Interviewer: The nanobody covers a helix and neighbouring strands and loops on its target, a bacterial archease domain-containing protein.

The target reads: MDKDNIDYKIIDHTADIGLEVYGKSKEELFLNAARGMFFLITDTQLIPARNKNRKYYTVNSNASNIEDLLVAWLSELLFIHATEFVIFDDYEIHSLTEQMIKSRAGAIKIKGSPYQVVREIKAITYHNLRIFQDRTGRWQANIVFDI

The starting nanobody reads: QVQLVESGGGPVEAGGSLRLSCAASGRTFSIRLMAWFRQAPGKEREFLSVLNVSSGYASIADSVKGRFTMSRDPAKITVYLQMNGLKPEDTAVYYCAAIRSFAGFRVFYSSGYDDWGQGTQVTVSS

Co-folded model of the target and the binder:
Amino acid sequence: MDKDNIDYKIIDHTADIGLEVYGKSKEELFLNAARGMFFLITDTQLIPARNKNRKYYTVNSNASNIEDLLVAWLSELLFIHATEFVIFDDYEIHSLTEQMIKSRAGAIKIKGSPYQVVREIKAITYHNLRIFQDRTGRWQANIVFDI
Amino acid sequence: QVQLVESGGGPVEAGGSLRLSCAASGRTFSIRLMAWFRQAPGKEREFLSVLNVSSGYASIADSVKGRFTMSRDPAKITVYLQMNGLKPEDTAVYYCAAIRSFAGFRVFYSSGYDDWGQGTQVTVSS
Repeated sequence: MDKDNIDYKIIDHTADIGLEVYGKSKEELFLNAARGMFFLITDTQLIPARNKNRKYYTVNSNASNIEDLLVAWLSELLFIHATEFVIFDDYEIHSLTEQMIKSRAGAIKIKGSPYQVVREIKAITYHNLRIFQDRTGRWQANIVFDI
Repeated sequence: QVQLVESGGGPVEAGGSLRLSCAASGRTFSIRLMAWFRQAPGKEREFLSVLNVSSGYASIADSVKGRFTMSRDPAKITVYLQMNGLKPEDTAVYYCAAIRSFAGFRVFYSSGYDDWGQGTQVTVSS
């Protein structure tokens, strides 16, 4: 797959794995971070397909700043994934501020789906986490996961 | 330093109900997840449920789904285990546990938890 998709890149660390994530807005950056995290989990580019049997979860988070908020939001998705044995592939951000996200995320059960867990992510870390806008106006974050 | 104190255990007849609580004290701002485990005599600790303390979302083990539910007091770092339809095989020491970081699938295993209570005995008579 030689697609020049700039939504995220895998960054390989010694005991960890990372993503470089991009977005035209903070909302798009958050969406692409979630998509990248589940790509790391499944080694599959997850695109919402019509007629999938999805369960939707309310995924709201609060934090003191936007970096902590991203960690909190991704951590809730990861928690539901790990405890309900689901893969998220559909996201709706209803509200996003520097301290709060209200969202709805759709997932399907791993059992009986084409998806497999090929990598366990244990946590999202704060290691060098910064969300910033580059000179072209593009939002970017580097996210390191504990595996 | 986090201390976890379970309460609400005791004897109960089969078919009965109990509500366990676990109160956290100390440096509780660092707690991310809280869980219930149990250990029957001669057996390993068994995962029962886990809850994200910030969201209140809880997941319950299949073995007790429909009979047990987990909840929290959002004003305190206190979680509850409501146990209904109790059976003699539910007899065990019930433990509360806490994690300061998310641990993926390790949430199902005792080795994934940083802090533990001393446990409360539940005894279900036939």

How are its mutations judged?

Designer: Structures and mutation effects both come from computed models, not measurements. Each design is compared with the template, the best so far, and only improvements carry forward. Numbering is sequential along each chain.

Interviewer: Does A103H, in CDR3, make binding stronger or weaker?

Designer: Weaker, by prediction. Alanine skims target Glu120 and Lys122, while histidine forms a backbone hydrogen bond with Lys122. That added contact doesn't explain the decline.

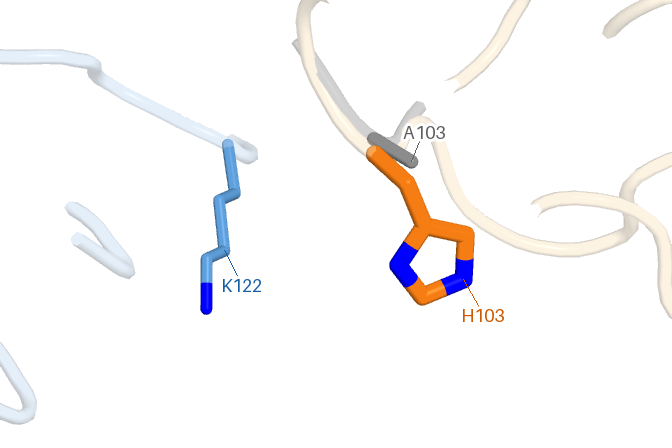
A103H beside target Lys122, with the old side chain gray, the new orange and the target blue. Here and below, any dashes link polar atoms that lie close in one sampled model; the text follows the consensus of the predictions, so the two can differ.

Interviewer: How would you describe the impact of R32I with L33I, in CDR1?

Designer: Negligible, the model suggests. Binder position 32 loses its hydrogen bond to target Tyr126, while isoleucine at 33 preserves the packing on target Phe79. New CDR3 contacts with target Ala82 and Val117 may compensate.

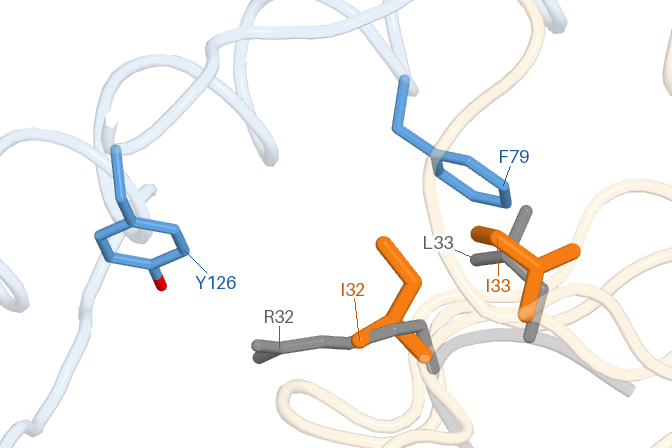
R32I and L33I with target Phe79 and Tyr126.

Interviewer: Is Y57M, in CDR2, predicted to be the better binder?

Designer: No, predicted worse. Methionine still lies against target Phe79 and Ile80, but loses contact with the target's own Tyr57 and the hydrogen bond to its Glu84. A polar link probably matters here.

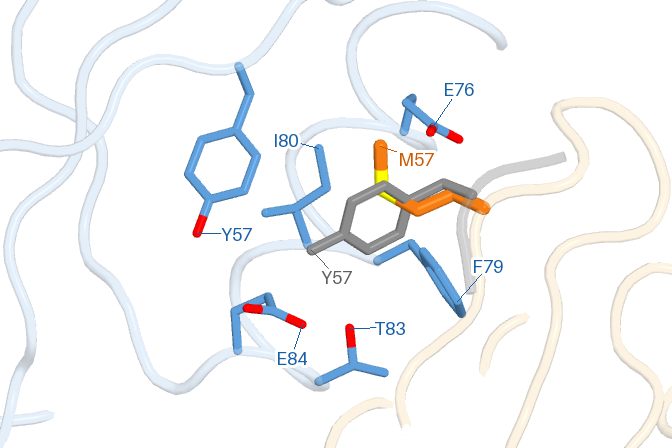
Y57M with target Tyr57, Phe79, Ile80 and Glu84.

Interviewer: Pick the word for L51N with Y57H: stronger or weaker?

Designer: Predicted weaker. Binder Leu51 only brushes target Phe79, whereas binder Tyr57 packs broadly. The mutant can't be placed reliably, so its contacts are unknown, and neither mutation can be singled out.

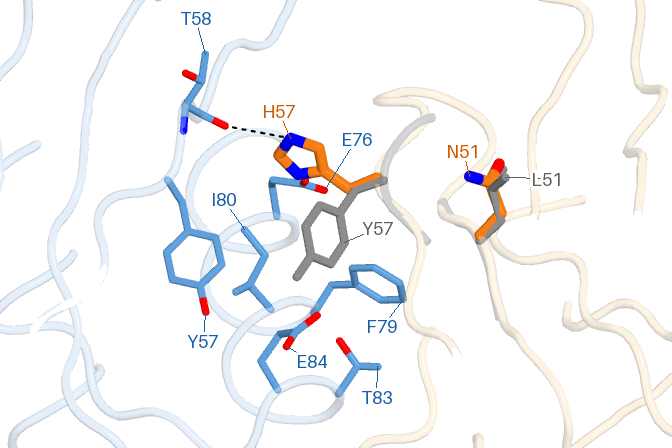
L51N and Y57H with target Phe79, Ile80 and Glu84.

Interviewer: What impact does F108S have, in CDR3?

Designer: Strongly negative, in the prediction. The phenylalanine rests on target Ala82, Thr83 and Phe85. No dependable pose emerges with serine, which is probably too small and polar to cover that patch.

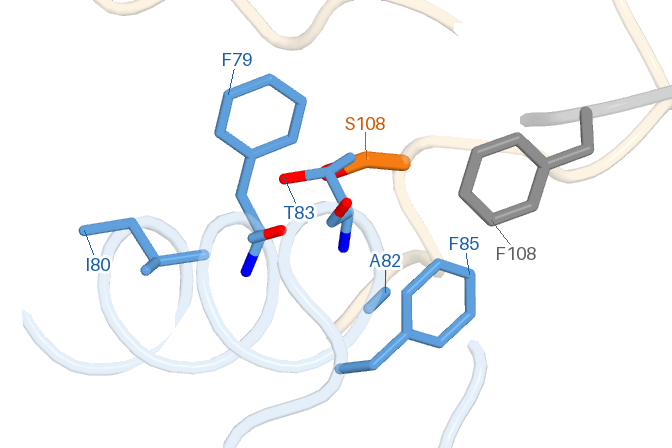
F108S laid onto the earlier pose, with target Ala82, Thr83 and Phe85.

Interviewer: Does V50Y, in CDR2, make a better binder?

Designer: No, predicted far worse. Valine fits against target Phe79, and a bulky tyrosine may crowd it, though the mutant's placement is too uncertain to tell.

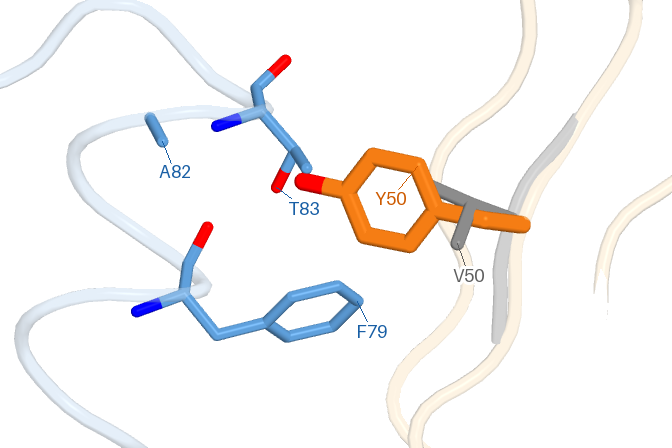
V50Y laid onto the earlier pose, with target Phe79, Ala82 and Thr83.

Interviewer: And Y57R: stronger or weaker?

Designer: Far stronger by prediction, so it becomes the template. Arginine retains the packing on target Phe79 and Ile80, and trades tyrosine's hydrogen bond to target Glu84 for a salt bridge with Glu76 and a hydrogen bond to the Thr58 backbone. Its long stem and positive tip seem to suit a hydrophobic patch edged by acid, even though binder Ser59 loses its hydrogen bonds.

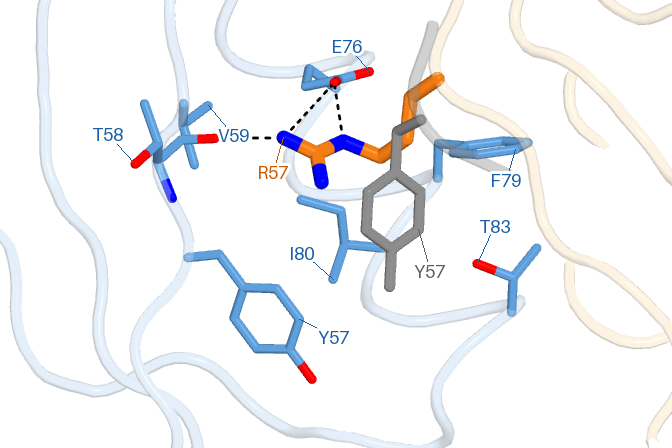
Y57R with target Thr58, Glu76, Phe79 and Ile80.

Interviewer: How does R106Y, in CDR3, affect binding?

Designer: Negligibly, as modelled. Arginine grazes target Glu120 and Lys122, and tyrosine grazes only Glu120, so neither seems to contribute much.

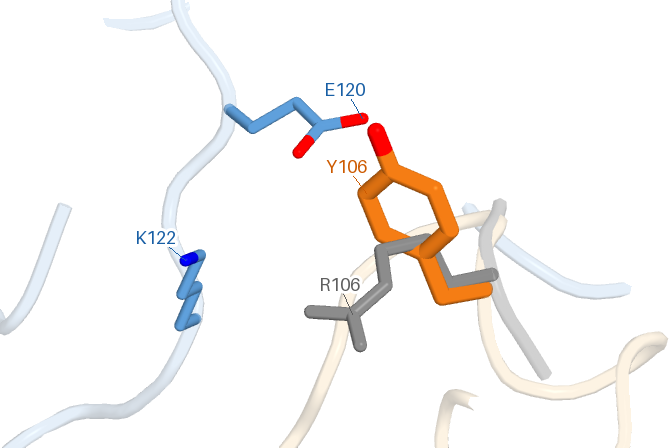
R106Y with target Glu120 and Lys122.

Interviewer: Is the design with R32L and I99R the better binder?

Designer: Yes, predicted better, and both carry forward. Binder position 32 exchanges a faint contact with target Tyr126 for faint ones with Lys122 and Ala123, while 99 has no consistent contact either way. Binder Ser101 and Ala103 now pack on target Lys122 and Glu120 respectively, so the pair may help indirectly, through CDR3.

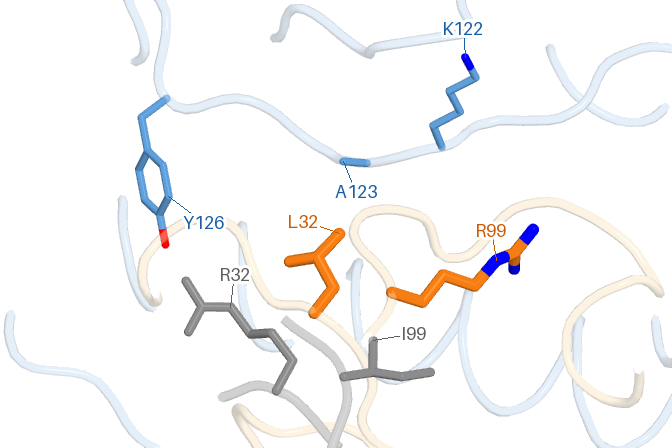
R32L and I99R with target Lys122, Ala123 and Tyr126.

Interviewer: Take S55R, A58L, G104L and F105N together: stronger or weaker?

Designer: Much weaker, in the model. Previously marginal, binder position 104 now packs on target Leu78, Phe79 and Ala82, and 105 on Lys122, while 58 stays peripheral. But the nanobody shifts: its positions 52 and 55 lose their hydrogen bonds to target Glu76, and 33 and 52 leave target Phe79. Those losses probably outweigh the gains.

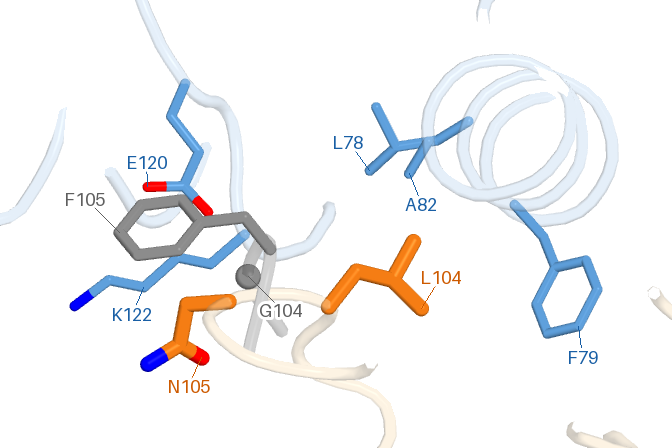
G104L and F105N with target Leu78, Phe79 and Lys122, the old binder laid onto the new pose.

Interviewer: What is the impact of L51F with Y109K?

Designer: Strongly negative, by prediction. Binder position 51 still just brushes target Phe79, and 109 has no lasting contact before or after. Binder Ala103 stops packing on target Glu120, which hardly explains so large a drop.

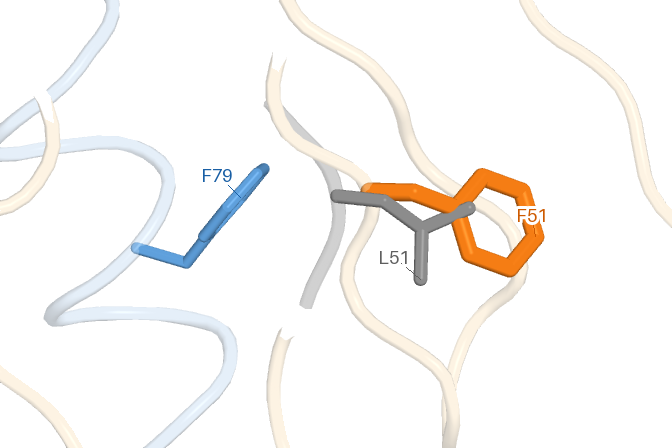
L51F with target Phe79.

Interviewer: Do S30G, G104A, F105P and R106S give a better binder?

Designer: Yes, predicted better, and this becomes the template. Binder Ala104 makes a backbone hydrogen bond to target Glu120, which glycine only grazes. The other new residues have no consistent target contact. Alanine and proline may stiffen CDR3, but no mutation can be credited alone.

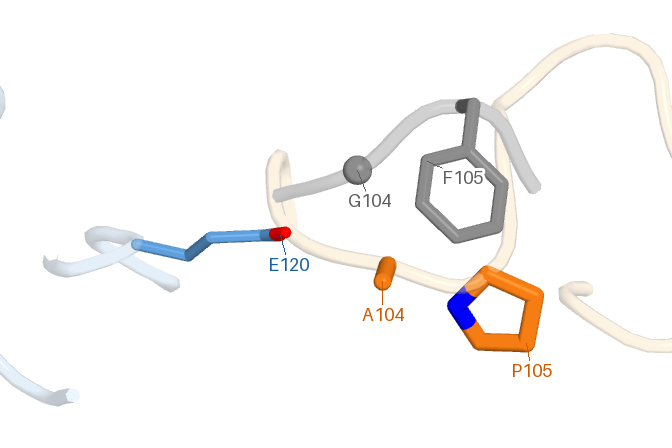
G104A and F105P with target Glu120, the old binder laid onto the new pose.

Interviewer: Stronger or weaker with A58D and S101I?

Designer: Predicted weaker. Binder position 58 still skims target Phe79, and 101 still packs on target Lys122. Binder Ala103 loses its packing on that lysine while Ala104 gains some on target Glu120, leaving no clear cause.

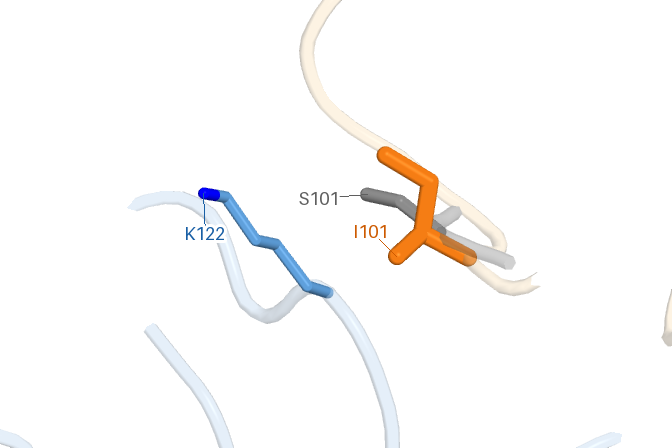
S101I with target Lys122.

Interviewer: How would you describe the effect of R57L with F102L?

Designer: Strongly negative, as computed. Binder Leu57 keeps the packing but loses the salt bridge to target Glu76 and the hydrogen bond to Thr58. Binder Leu102 retains target Leu78, Phe79 and Lys122 but no longer reaches Ser75. Either mutation could be responsible.

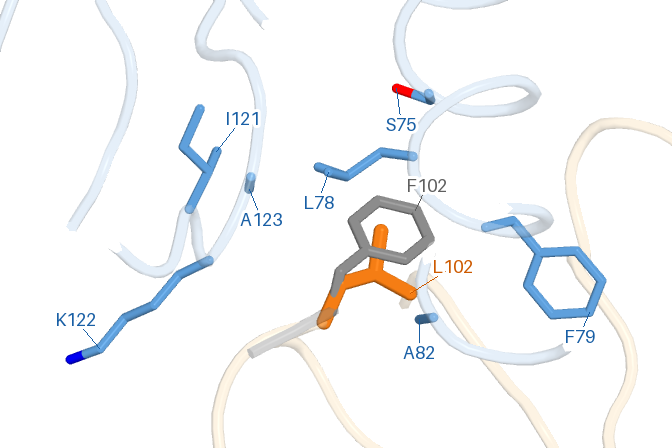
F102L with target Ser75, Leu78, Phe79 and Lys122.

Interviewer: Does the reversion R57Y make a better binder?

Designer: No, predicted worse. Tyrosine now merely packs on target Glu76, without arginine's polar bonds or its contacts with target Phe79 and Ile80. This suggests arginine still matters in the altered template.

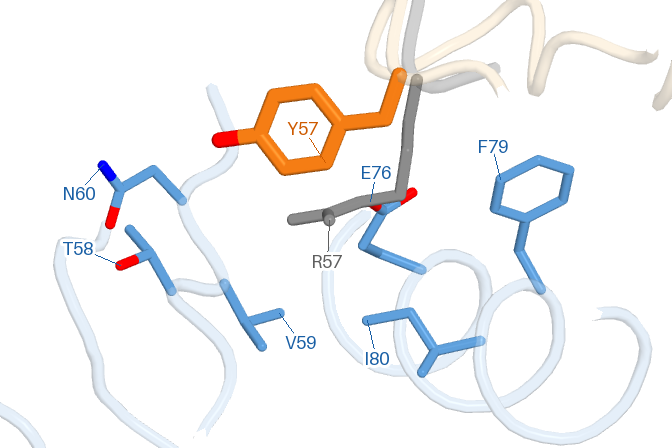
R57Y with target Thr58, Glu76, Phe79 and Ile80.

Interviewer: And A104Y: stronger or weaker?

Designer: Neither; predicted about equal. Tyrosine loses the backbone hydrogen bond to target Glu120 and finds no stable replacement, so that bond appears dispensable.

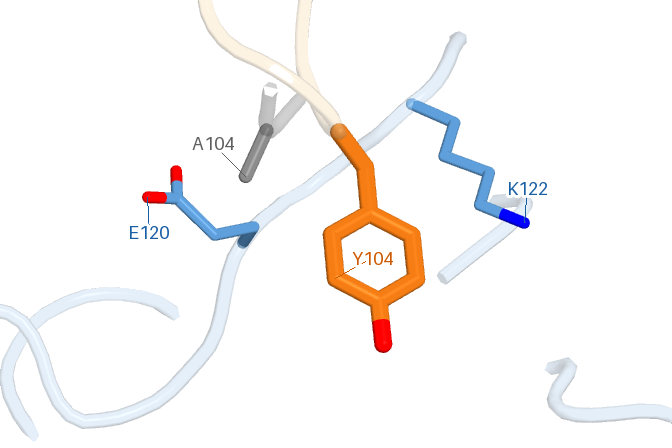
A104Y with target Glu120 and Lys122.

Interviewer: Which design comes out best overall?

Designer: The one carrying S30G, R32L, Y57R, I99R, G104A, F105P and R106S. It is predicted to bind far better than the start, with a confidently modelled interface.

Its sequence is: QVQLVESGGGPVEAGGSLRLSCAASGRTFGILLMAWFRQAPGKEREFLSVLNVSSGRASIADSVKGRFTMSRDPAKITVYLQMNGLKPEDTAVYYCAARRSFAAPSVFYSSGYDDWGQGTQVTVSS

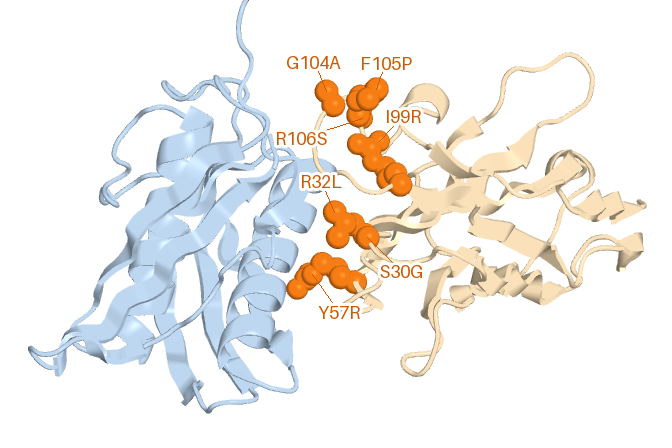
The final complex, with the target pale blue, the binder pale orange and the changed side chains as orange spheres.

Interviewer: So what does this target want from a binder?

Designer: The predictions favor hydrophobic cover around target Phe79, from an aliphatic residue at binder position 33, a compact valine at 50 and phenylalanine at 102, plus binder Phe108 over target Thr83 and Phe85. They favor polar partners for target Glu76: binder Asn52, Ser55 and especially Arg57, which combines packing with a salt bridge. Binder residues 101 to 104 run along target Glu120 and Lys122, partly through backbone hydrogen bonds, and positions 104 and 106 tolerate quite different side chains.

The predictions argue against tyrosine at 50, histidine at 103, a small polar residue at 108, replacing Arg57, and combinations that gain CDR3 contacts while loosening CDR2's hold on target Glu76 and Phe79.